Nanobody design review: an AcrR family regulator

The target is an AcrR family transcriptional regulator from an unclassified Enterococcus.

Target sequence: MVRTKKIYREHLLHGAYQLVVNDGFKHFHARNVAKQIQCSTQPIYREFENLKEFKDSLCVFIIQKVENFFKKHPIDDLDALSHTIAAYSKKYPKEFQRFFIEDNQCSEYLENYIRNHFEKVMKDSDYADMPQEKKDSTFKLFWYYTIGRLTLQTNQDMPQENCEHLLVSSK

Starting nanobody, numbered sequentially along the chain: QVQLVESGGGLVRTGGSLRLSCAASGSIVDIFRAKWYRQAPGLQREWIATIRFFGENDYASSVEGRFTGSRENEETVYLYLNNLEPEDTAVYYCEVLLWGDSPTYWGQGTQVTVSS

Computed backbone of the complex, before any changes:
């Protein structure tokens, strides 16, 4: 008699991941996840109060995967951070599209995760004393530039060192 | 095409230790969950451990406290076998579920022999 909430939660989240990666968030419903893993919808509603909580849990689930990838890459400046995001998007193109680009909620979780890396890089740089307000606007430019460049595959010729230009005007 | 290779088996004396490795290779490999099994001569294959991406690992009562699993990276998991006894003599197998995949993959097994 072996049954735990951890086992069912993990299985449900993996099924939701498969569904979203293959078919997108427009198909993210309890019935479709249940079909993906060949079960009824009852385990889903037993484990998650509602679809929003299920989606929140999926976004957190993905951040853990992204962190494991990022741990393998030294990130000591903005170009390295941009290169790491690009490397992730190249290795996991469907995950990048679904979670970084297509869904506002998961994208917000991932943006906050990347901001933590940005703040660490800035703290250890010549720009450590930049006012926080300016760091925040610089991060938004970095984020939109990186996401925009990676979303537009045919125009990804630009060198990664262009990220340092975001900082030059403050010196 | 995904391939699994178990390694780290060998001959060891009672009370000894070994580290088994389960390594996946292929164009896109990212282990979501790994299970370890063993099969002693003349016996059925026995589940002994489940190694998870997140959450706690699970162990069969026969090995709990002596065996510890861990994840090395996206492609490799380990099983540390401590305080080995002759009854632990078996071929050890790894079954892997990859992120976003439905079928599981099996390796060829690695022999562990524990002598008195």
């Amino acid at each position: 008699m072996v049954r735990t909430k951890k086992i069912y939660r993990e299985h449900l989240l993996h099924g939701a991941y498969q569904l979203v990666v293959n078919d997108g968030f427009k198909h993210f419903h309890a019935r479709n996840v249940a079909k993906q893993i060949q079960c009824s919808t009852q385990p889903i509603y037993r484990e998650f109060e509602n679809l929003k909580e299920f989606k929140d849990s999926l976004c957190v689930f993905i951040i853990q995967k992204v962190e494991n990838f990022f741990k393998k890459h030294p990130i000591d400046d903005l170009d390295a951070l941009s290169h790491t995001i690009a490397a992730y998007s190249k290795k996991y193109p469907k995950e990048f599209q679904r979670f970084f680009i297509e869904d506002n909620q998961c994208s917000e979780y991932l943006e906050n995760y990347i901001r933590n890396h940005f703040e660490k890089v800035m703290k250890d740089s010549d720009y450590a004393d930049m006012p926080q307000e300016k760091k925040d606007s610089t991060f938004k430019l970095f984020w939109y530039y990186t996401i925009g460049r990676l979303t537009l595959q045919t125009n990804q010729d630009m060198p990664q060192e262009n990220c340092e230009h975001l900082l030059v005007s403050s010196k | 095409q995904v391939q699994l290779v178990e390694s780290g088996g060998g001959l060891v004396r009672t009370g000894g230790s070994l580290r088994l490795s389960c390594a996946a290779s292929g164009s896109i490999v990212d282990i979501f969950r790994a299970k370890w099994y063993r099969q002693a001569p003349g016996l059925q294959r026995e589940w002994i451990a489940t190694i998870r991406f997140f959450g706690e690992n699970d162990y069969a009562s026969s090995v709990e406290g002596r065996f510890t699993g861990s994840r090395e990276n996206e492609e490799t998991v380990y099983l540390y076998l401590n305080n080995l006894e002759p009854e632990d003599t078996a071929v050890y197998y790894c079954e892997v579920l990859l992120w976003g995949d439905s079928p599981t993959y099996w390796g060829q097994g690695t022999q562990v022999t524990v002598s008195s």

All structures and binding outcomes here are computed predictions; none comes from an experiment.

The first variant makes W99L and D101Y in CDR3. Binder Trp99 rests against target Tyr17, Phe61 and Lys65, while binder Asp101 grazes target His14 and Gln18. Predicted affinity decreases sharply. No reliable pose emerges, possibly because leucine cannot supply a broad aromatic face.

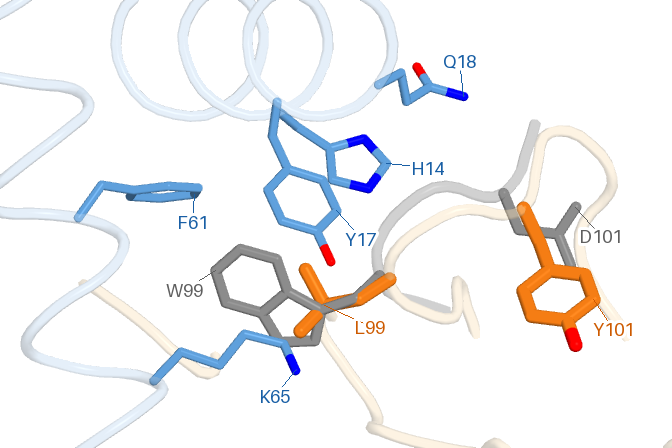
W99L and D101Y, overlaid on the earlier pose, with old side chains gray, new ones orange and target His14, Tyr17, Gln18, Phe61 and Lys65 blue. In every panel, a dashed line is a polar contact in that particular model; the text follows the consensus of the predictions, so the two can differ.

Again from the start, F54Y and W99H change a CDR2 ring touching target Phe61 and Gln64 and the tryptophan beside target Tyr17. The pair is predicted to be severely damaging. Placement becomes uncertain; both substitutions add polarity near target Phe61, which may prefer hydrophobic neighbours.

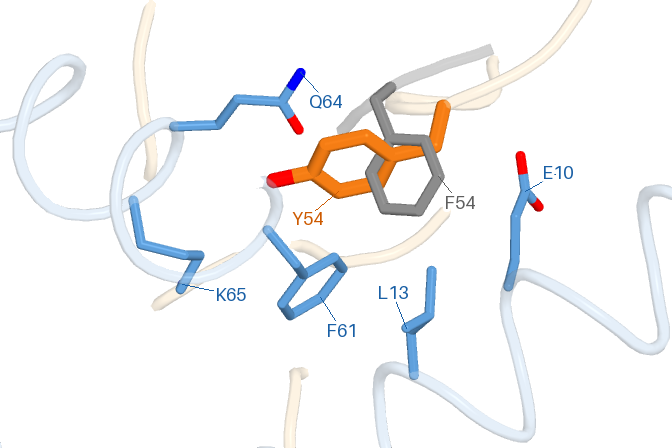
F54Y beside target Glu10, Phe61 and Gln64.

The next variant combines F53D, F54R, L97H and G100T. The two binder phenylalanines together cover target Phe61, Gln64, Lys65 and Asn68, the leucine meets target His14, and the glycine backbone hydrogen-bonds to target His14 and Gln18. The modelled interface deteriorates greatly. No dependable pose remains, plausibly because charges replace two packing rings.

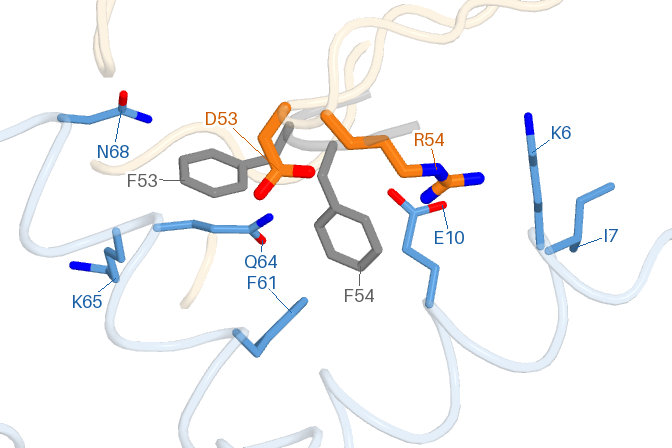
F54R and F53D on the earlier pose, near target Glu10, Phe61, Gln64 and Lys65.

R52S and D101E replace an arginine salt-bridged to target Glu10 and the aspartate skimming target His14 and Gln18. Predicted affinity increases, and this becomes the working design. Binder Ser52 hydrogen-bonds to target Glu10, binder Glu101 stays peripheral, and the binder's framework Glu64 gains a salt bridge to target Arg3. The smaller serine may let the nanobody settle more comfortably.

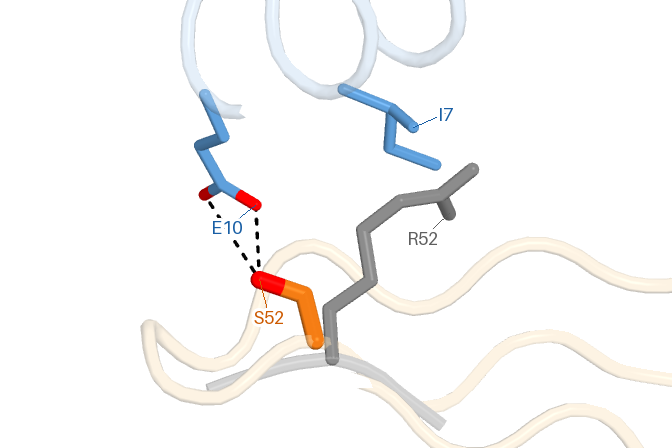
R52S with target Ile7 and Glu10.

S52H, W99Q, G100H and E101K alter that serine, the tryptophan against target Tyr17, and two residues by target His14 and Gln18. Together they are predicted to destabilize the complex greatly. The binder has no convincing placement, which could reflect lost aromatic packing or crowding by the histidines.

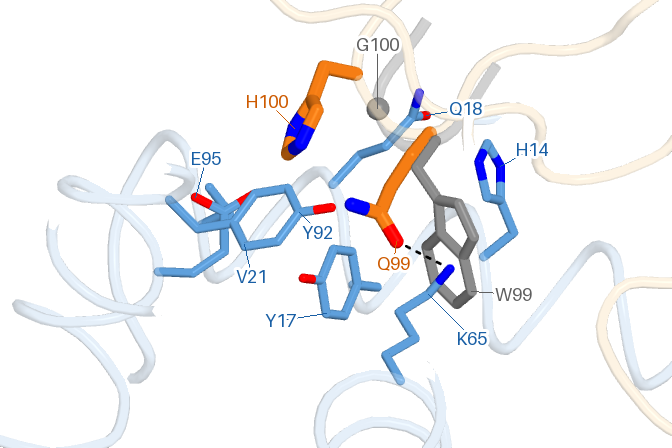
W99Q and G100H near target His14, Tyr17, Gln18 and Val21.

F53T and W99Y change two rings that both touch target Lys65, the first also reaching target Gln64 and Asn68. Predicted affinity decreases steeply. Contacts cannot be assigned, but threonine offers less packing surface, and tyrosine's hydroxyl may be awkward to bury.

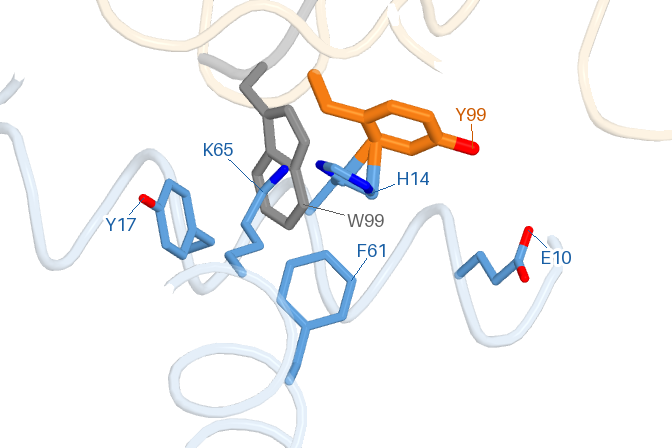
W99Y among target His14, Tyr17, Phe61 and Lys65.

Another variant pairs F53T with F32R, replacing a CDR1 ring that lies against target Glu10, His14 and Phe61. This is predicted to be highly damaging. The pose is unresolved, and removing two hydrophobic rings at once is a likely cause.

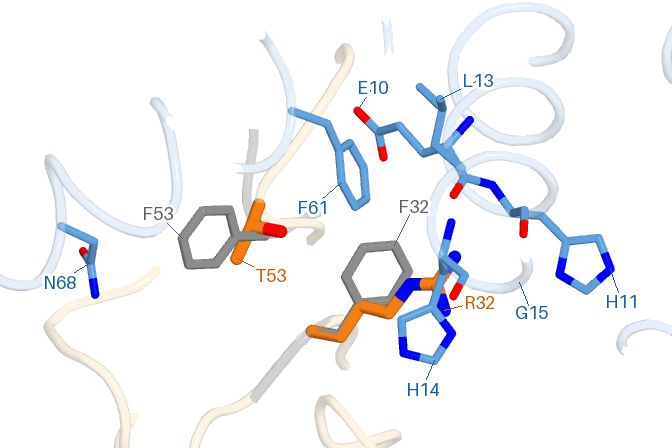
F53T and F32R on the earlier pose, with target Glu10, His14, Phe61 and Asn68.

F32H and R33W change the same CDR1 ring and its neighbour, which only brushes target His11. The modelled interface deteriorates severely, leaving no trustworthy pose. Histidine may be too polar for its site, or tryptophan too bulky.

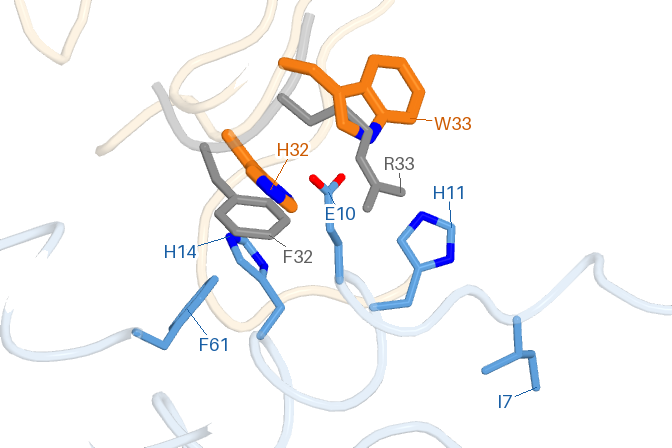
F32H and R33W near target Glu10, His11, His14 and Phe61.

R33F and F54V replace that lightly engaged arginine and a ring now touching target Glu10, Phe61 and Gln64. The pair is predicted to be tolerated, with no clear gain, and is not kept. Binder Phe33 finds no lasting contact. Binder Val54 packs against target Glu10, and the backbones at binder positions 53 and 54 hydrogen-bond to it. Binder Phe53 trades target Asn68 for Phe61, and the salt bridge from binder Glu64 to target Arg3 disappears, so gains and losses may cancel.

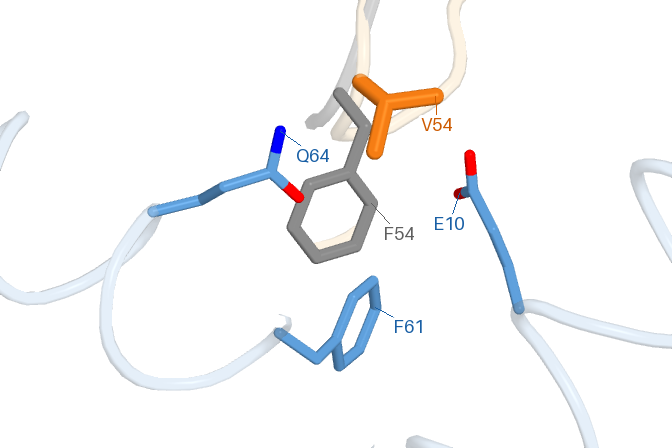
F54V with target Glu10, Phe61 and Gln64.

R33F, F53P, L97T and W99F span all three loops, at residues touching target His11, Gln64, His14 and Tyr17, respectively. A large decrease in predicted affinity follows. Without a reliable pose the cause is unclear, though proline both removes an aromatic ring and could distort CDR2.

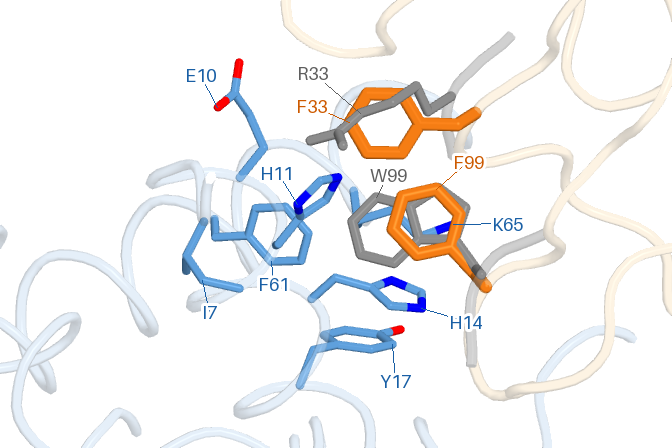
W99F and R33F near target His11, Tyr17, Phe61 and Lys65.

F53I and L98I replace the ring against target Gln64, Lys65 and Asn68 and a leucine whose backbone hydrogen-bonds to target His14. They are predicted to destabilize the complex strongly. Binder Ile53 makes no persistent contact, and binder Ile98 scarcely reaches target His14. Hydrophobicity alone seems insufficient: isoleucine's branching near the backbone may fit poorly at either site.

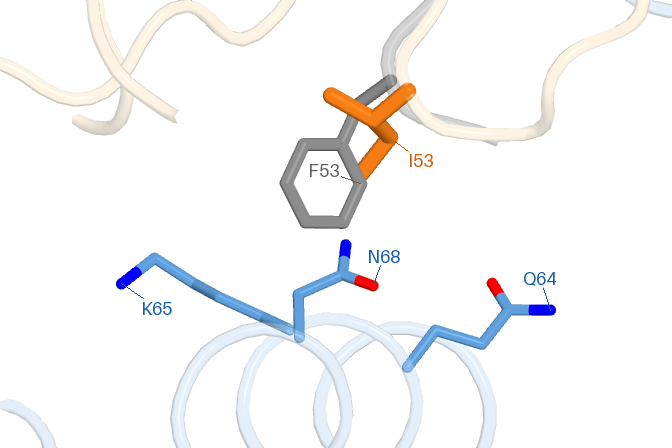
F53I beside target Gln64, Lys65 and Asn68.

R33K and W99S exchange the arginine near target His11 and the tryptophan against target Tyr17, Phe61 and Lys65. The modelled interface deteriorates drastically, with no settled pose. Since lysine preserves the charge, the missing ring is the likelier explanation.

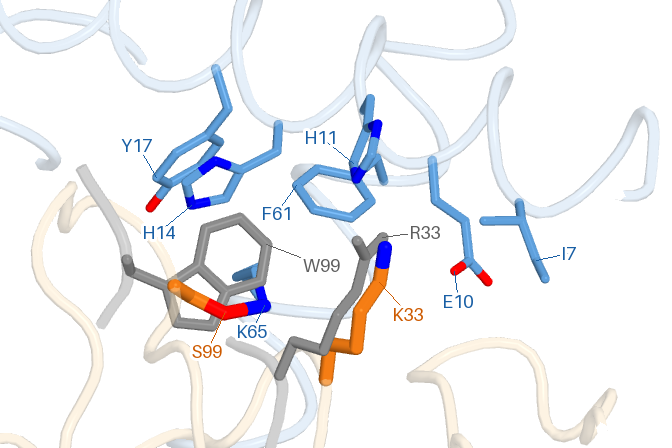
W99S and R33K with target His11, Tyr17, Phe61 and Lys65.

E56S and W99F replace a CDR2 glutamate, which packs and forms a salt bridge with target Lys6, and that same tryptophan. The variant is predicted to be advantageous and becomes the working design. Binder Ser56 hydrogen-bonds to target Glu10, while binder Phe99 retains the packing against target Tyr17, Phe61 and Lys65. A smaller nonpolar ring apparently suffices, and removing an acid near target Glu10 may ease repulsion. This suggests that the earlier W99F variant suffered from its other substitutions.

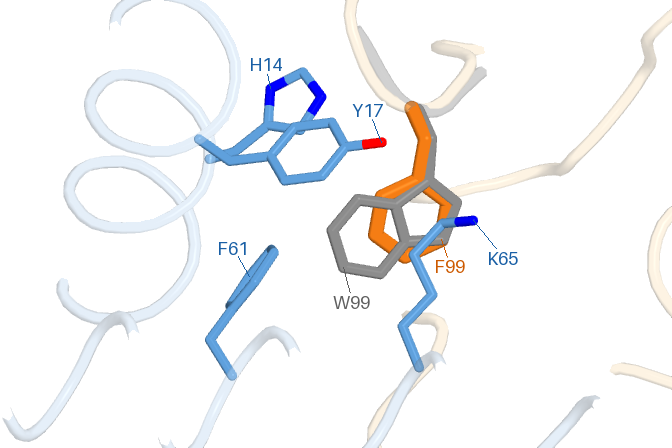
W99F among target His14, Tyr17, Phe61 and Lys65.

Next come T50S, D58N, L97E and F99N. The threonine touches target Ile7, the aspartate pairs with target Arg3, and the leucine and phenylalanine lean on target His14 and Tyr17, respectively. Predicted affinity decreases greatly. No credible pose is found, perhaps because two hydrophobic CDR3 contacts turn polar.

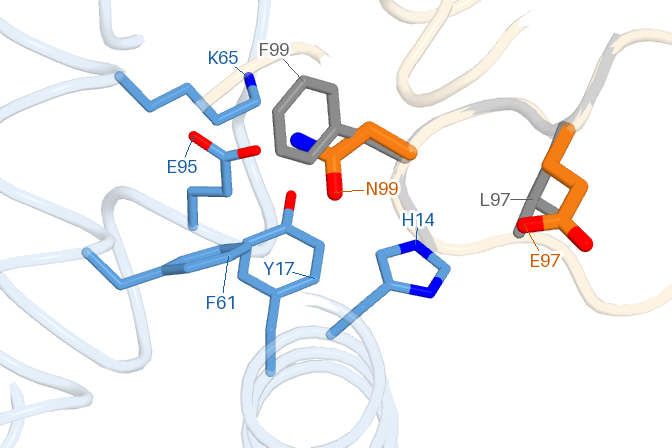
F99N and L97E on the earlier pose, near target His14, Tyr17 and Phe61.

I28L and R33G change residues that graze target Lys91 and His11, while F53W and L97R, in the same variant, change those packed against target Lys65 and His14. The set is predicted to be very damaging. The pose is uncertain; larger side chains may not fit, and glycine may loosen CDR1.

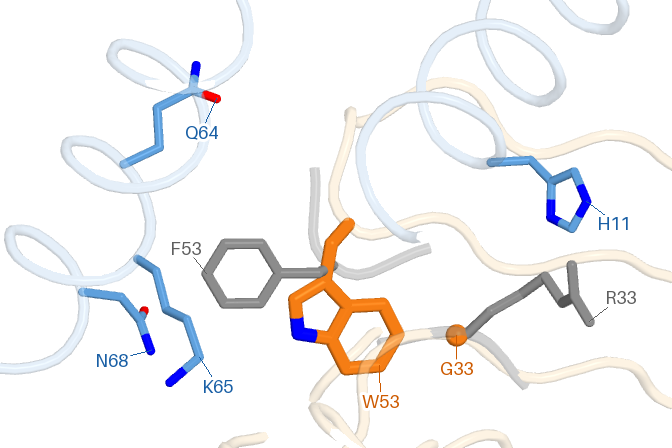
F53W and R33G on the earlier pose, with target His11, Gln64, Lys65 and Asn68.

R33E, F54L, G100L and S102N replace the arginine by target His11, the ring against target Glu10, Phe61 and Gln64, and two hydrogen-bond partners of target Gln18, the glycine also bonding to target His14. The modelled interface improves, and all four enter the working design. Binder Glu33 packs against and hydrogen-bonds to target His11. Binder Leu54 keeps the ring's partners and adds a backbone bond to target Glu10. Binder Leu100 exchanges glycine's bonds for packing against target Tyr17 and Val21, while binder Asn102 makes only faint contact. Elsewhere, binder Phe32, Phe53 and Glu74 pick up target His11, Phe61 and Tyr92, respectively, and binder Ser56 loses its hydrogen bond. Broader packing may outweigh the lost bonds, though no substitution is isolated.

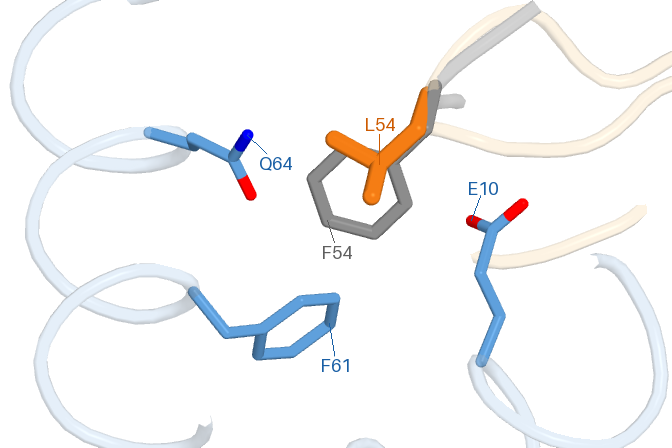
F54L with target Glu10, Phe61 and Gln64.

L54Q and E101K replace the leucine against target Glu10, Phe61 and Gln64 and a glutamate whose backbone now bonds to target Gln18. They are predicted to stabilize the complex and are carried forward. Binder Gln54 gives up target Phe61 but hydrogen-bonds to target Gln64, and binder Lys101 only skims target Gln18. Binder Asp30 gains packing with target Lys65, and binder Phe53 gains a backbone bond to target Glu10 while leaving target Asn68. Binder Glu74 switches from target Lys72 and Tyr92 to Asn68. Glutamine plausibly suits this polar edge, although the charge reversal may also contribute.

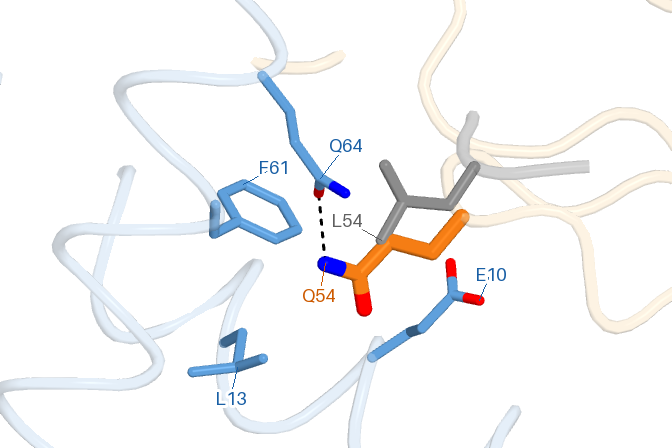
L54Q near target Glu10, Leu13, Phe61 and Gln64.

F32R, E33N, S56W and F99S reach across all three loops. Binder Phe32 lies against target Glu10, His11, His14 and Phe61, binder Glu33 hydrogen-bonds to target His11, and binder Ser56 touches target Lys6. Binder Phe99 rests on target Tyr17, Phe61 and Lys65, with its backbone bonded to target His14 and Gln18. The modelled interface deteriorates sharply, and the working design is unchanged. The binder cannot be placed reliably, perhaps because two of the rings around target Phe61 give way to polar side chains.

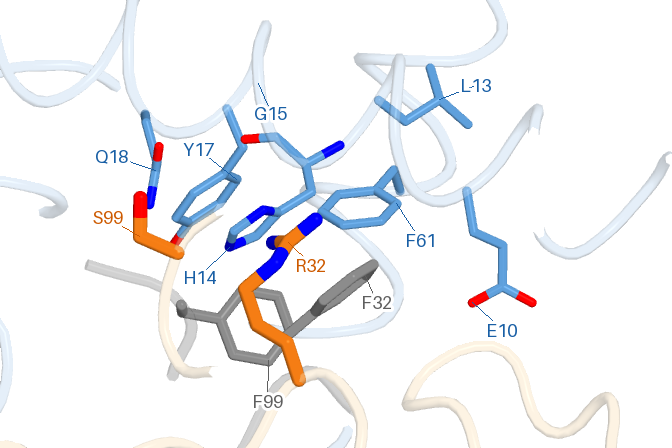
F32R and F99S on the earlier pose, near target Glu10, His14, Tyr17, Gln18 and Phe61.

The working design reached with L54Q and E101K is the best overall, with predicted affinity far above that of the start. Relative to the starting sequence, it carries R33E, R52S, F54Q, E56S, W99F, G100L, D101K and S102N.

Final sequence: QVQLVESGGGLVRTGGSLRLSCAASGSIVDIFEAKWYRQAPGLQREWIATISFQGSNDYASSVEGRFTGSRENEETVYLYLNNLEPEDTAVYYCEVLLFLKNPTYWGQGTQVTVSS

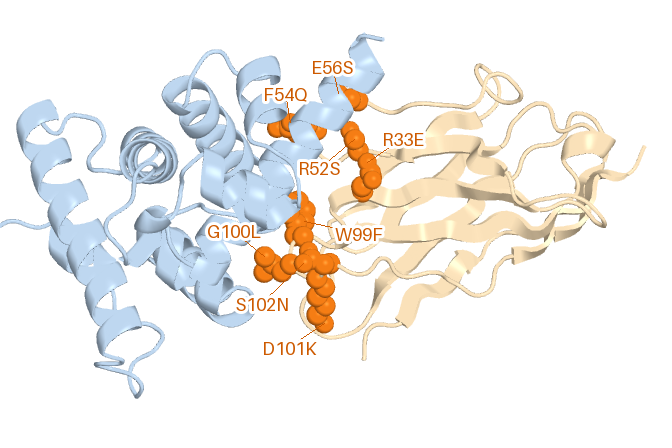
The final complex, with the target pale blue, the binder pale orange and side chains that differ from the start as orange spheres.

For this target, the predictions favor a core of phenylalanines at binder positions 32, 53 and 99, gathered around target Phe61 and reaching target His14, Tyr17 and Lys65. Tryptophan also serves at binder position 99. Binder Leu97 and the Leu98 backbone engage target His14, and binder Leu100 extends the hydrophobic patch to target Val21.

Around that core, the models favor polar partners: binder Asp30 for target Lys65 and Tyr92, binder Glu33 for target His11, binder Ser52 and the CDR2 backbone for target Glu10, and binder Gln54 for target Gln64. Acidic framework residues pair with target Arg3 and Lys91. Binder positions 33, 54 and 101 accept varied side chains and look the most open to exploration.

The predictions argue against replacing binder Phe32 or Phe53, putting polar or non-aromatic residues at binder position 99, or making binder position 97 polar or charged. Because every variant combines substitutions, these preferences are inferred from recurring patterns.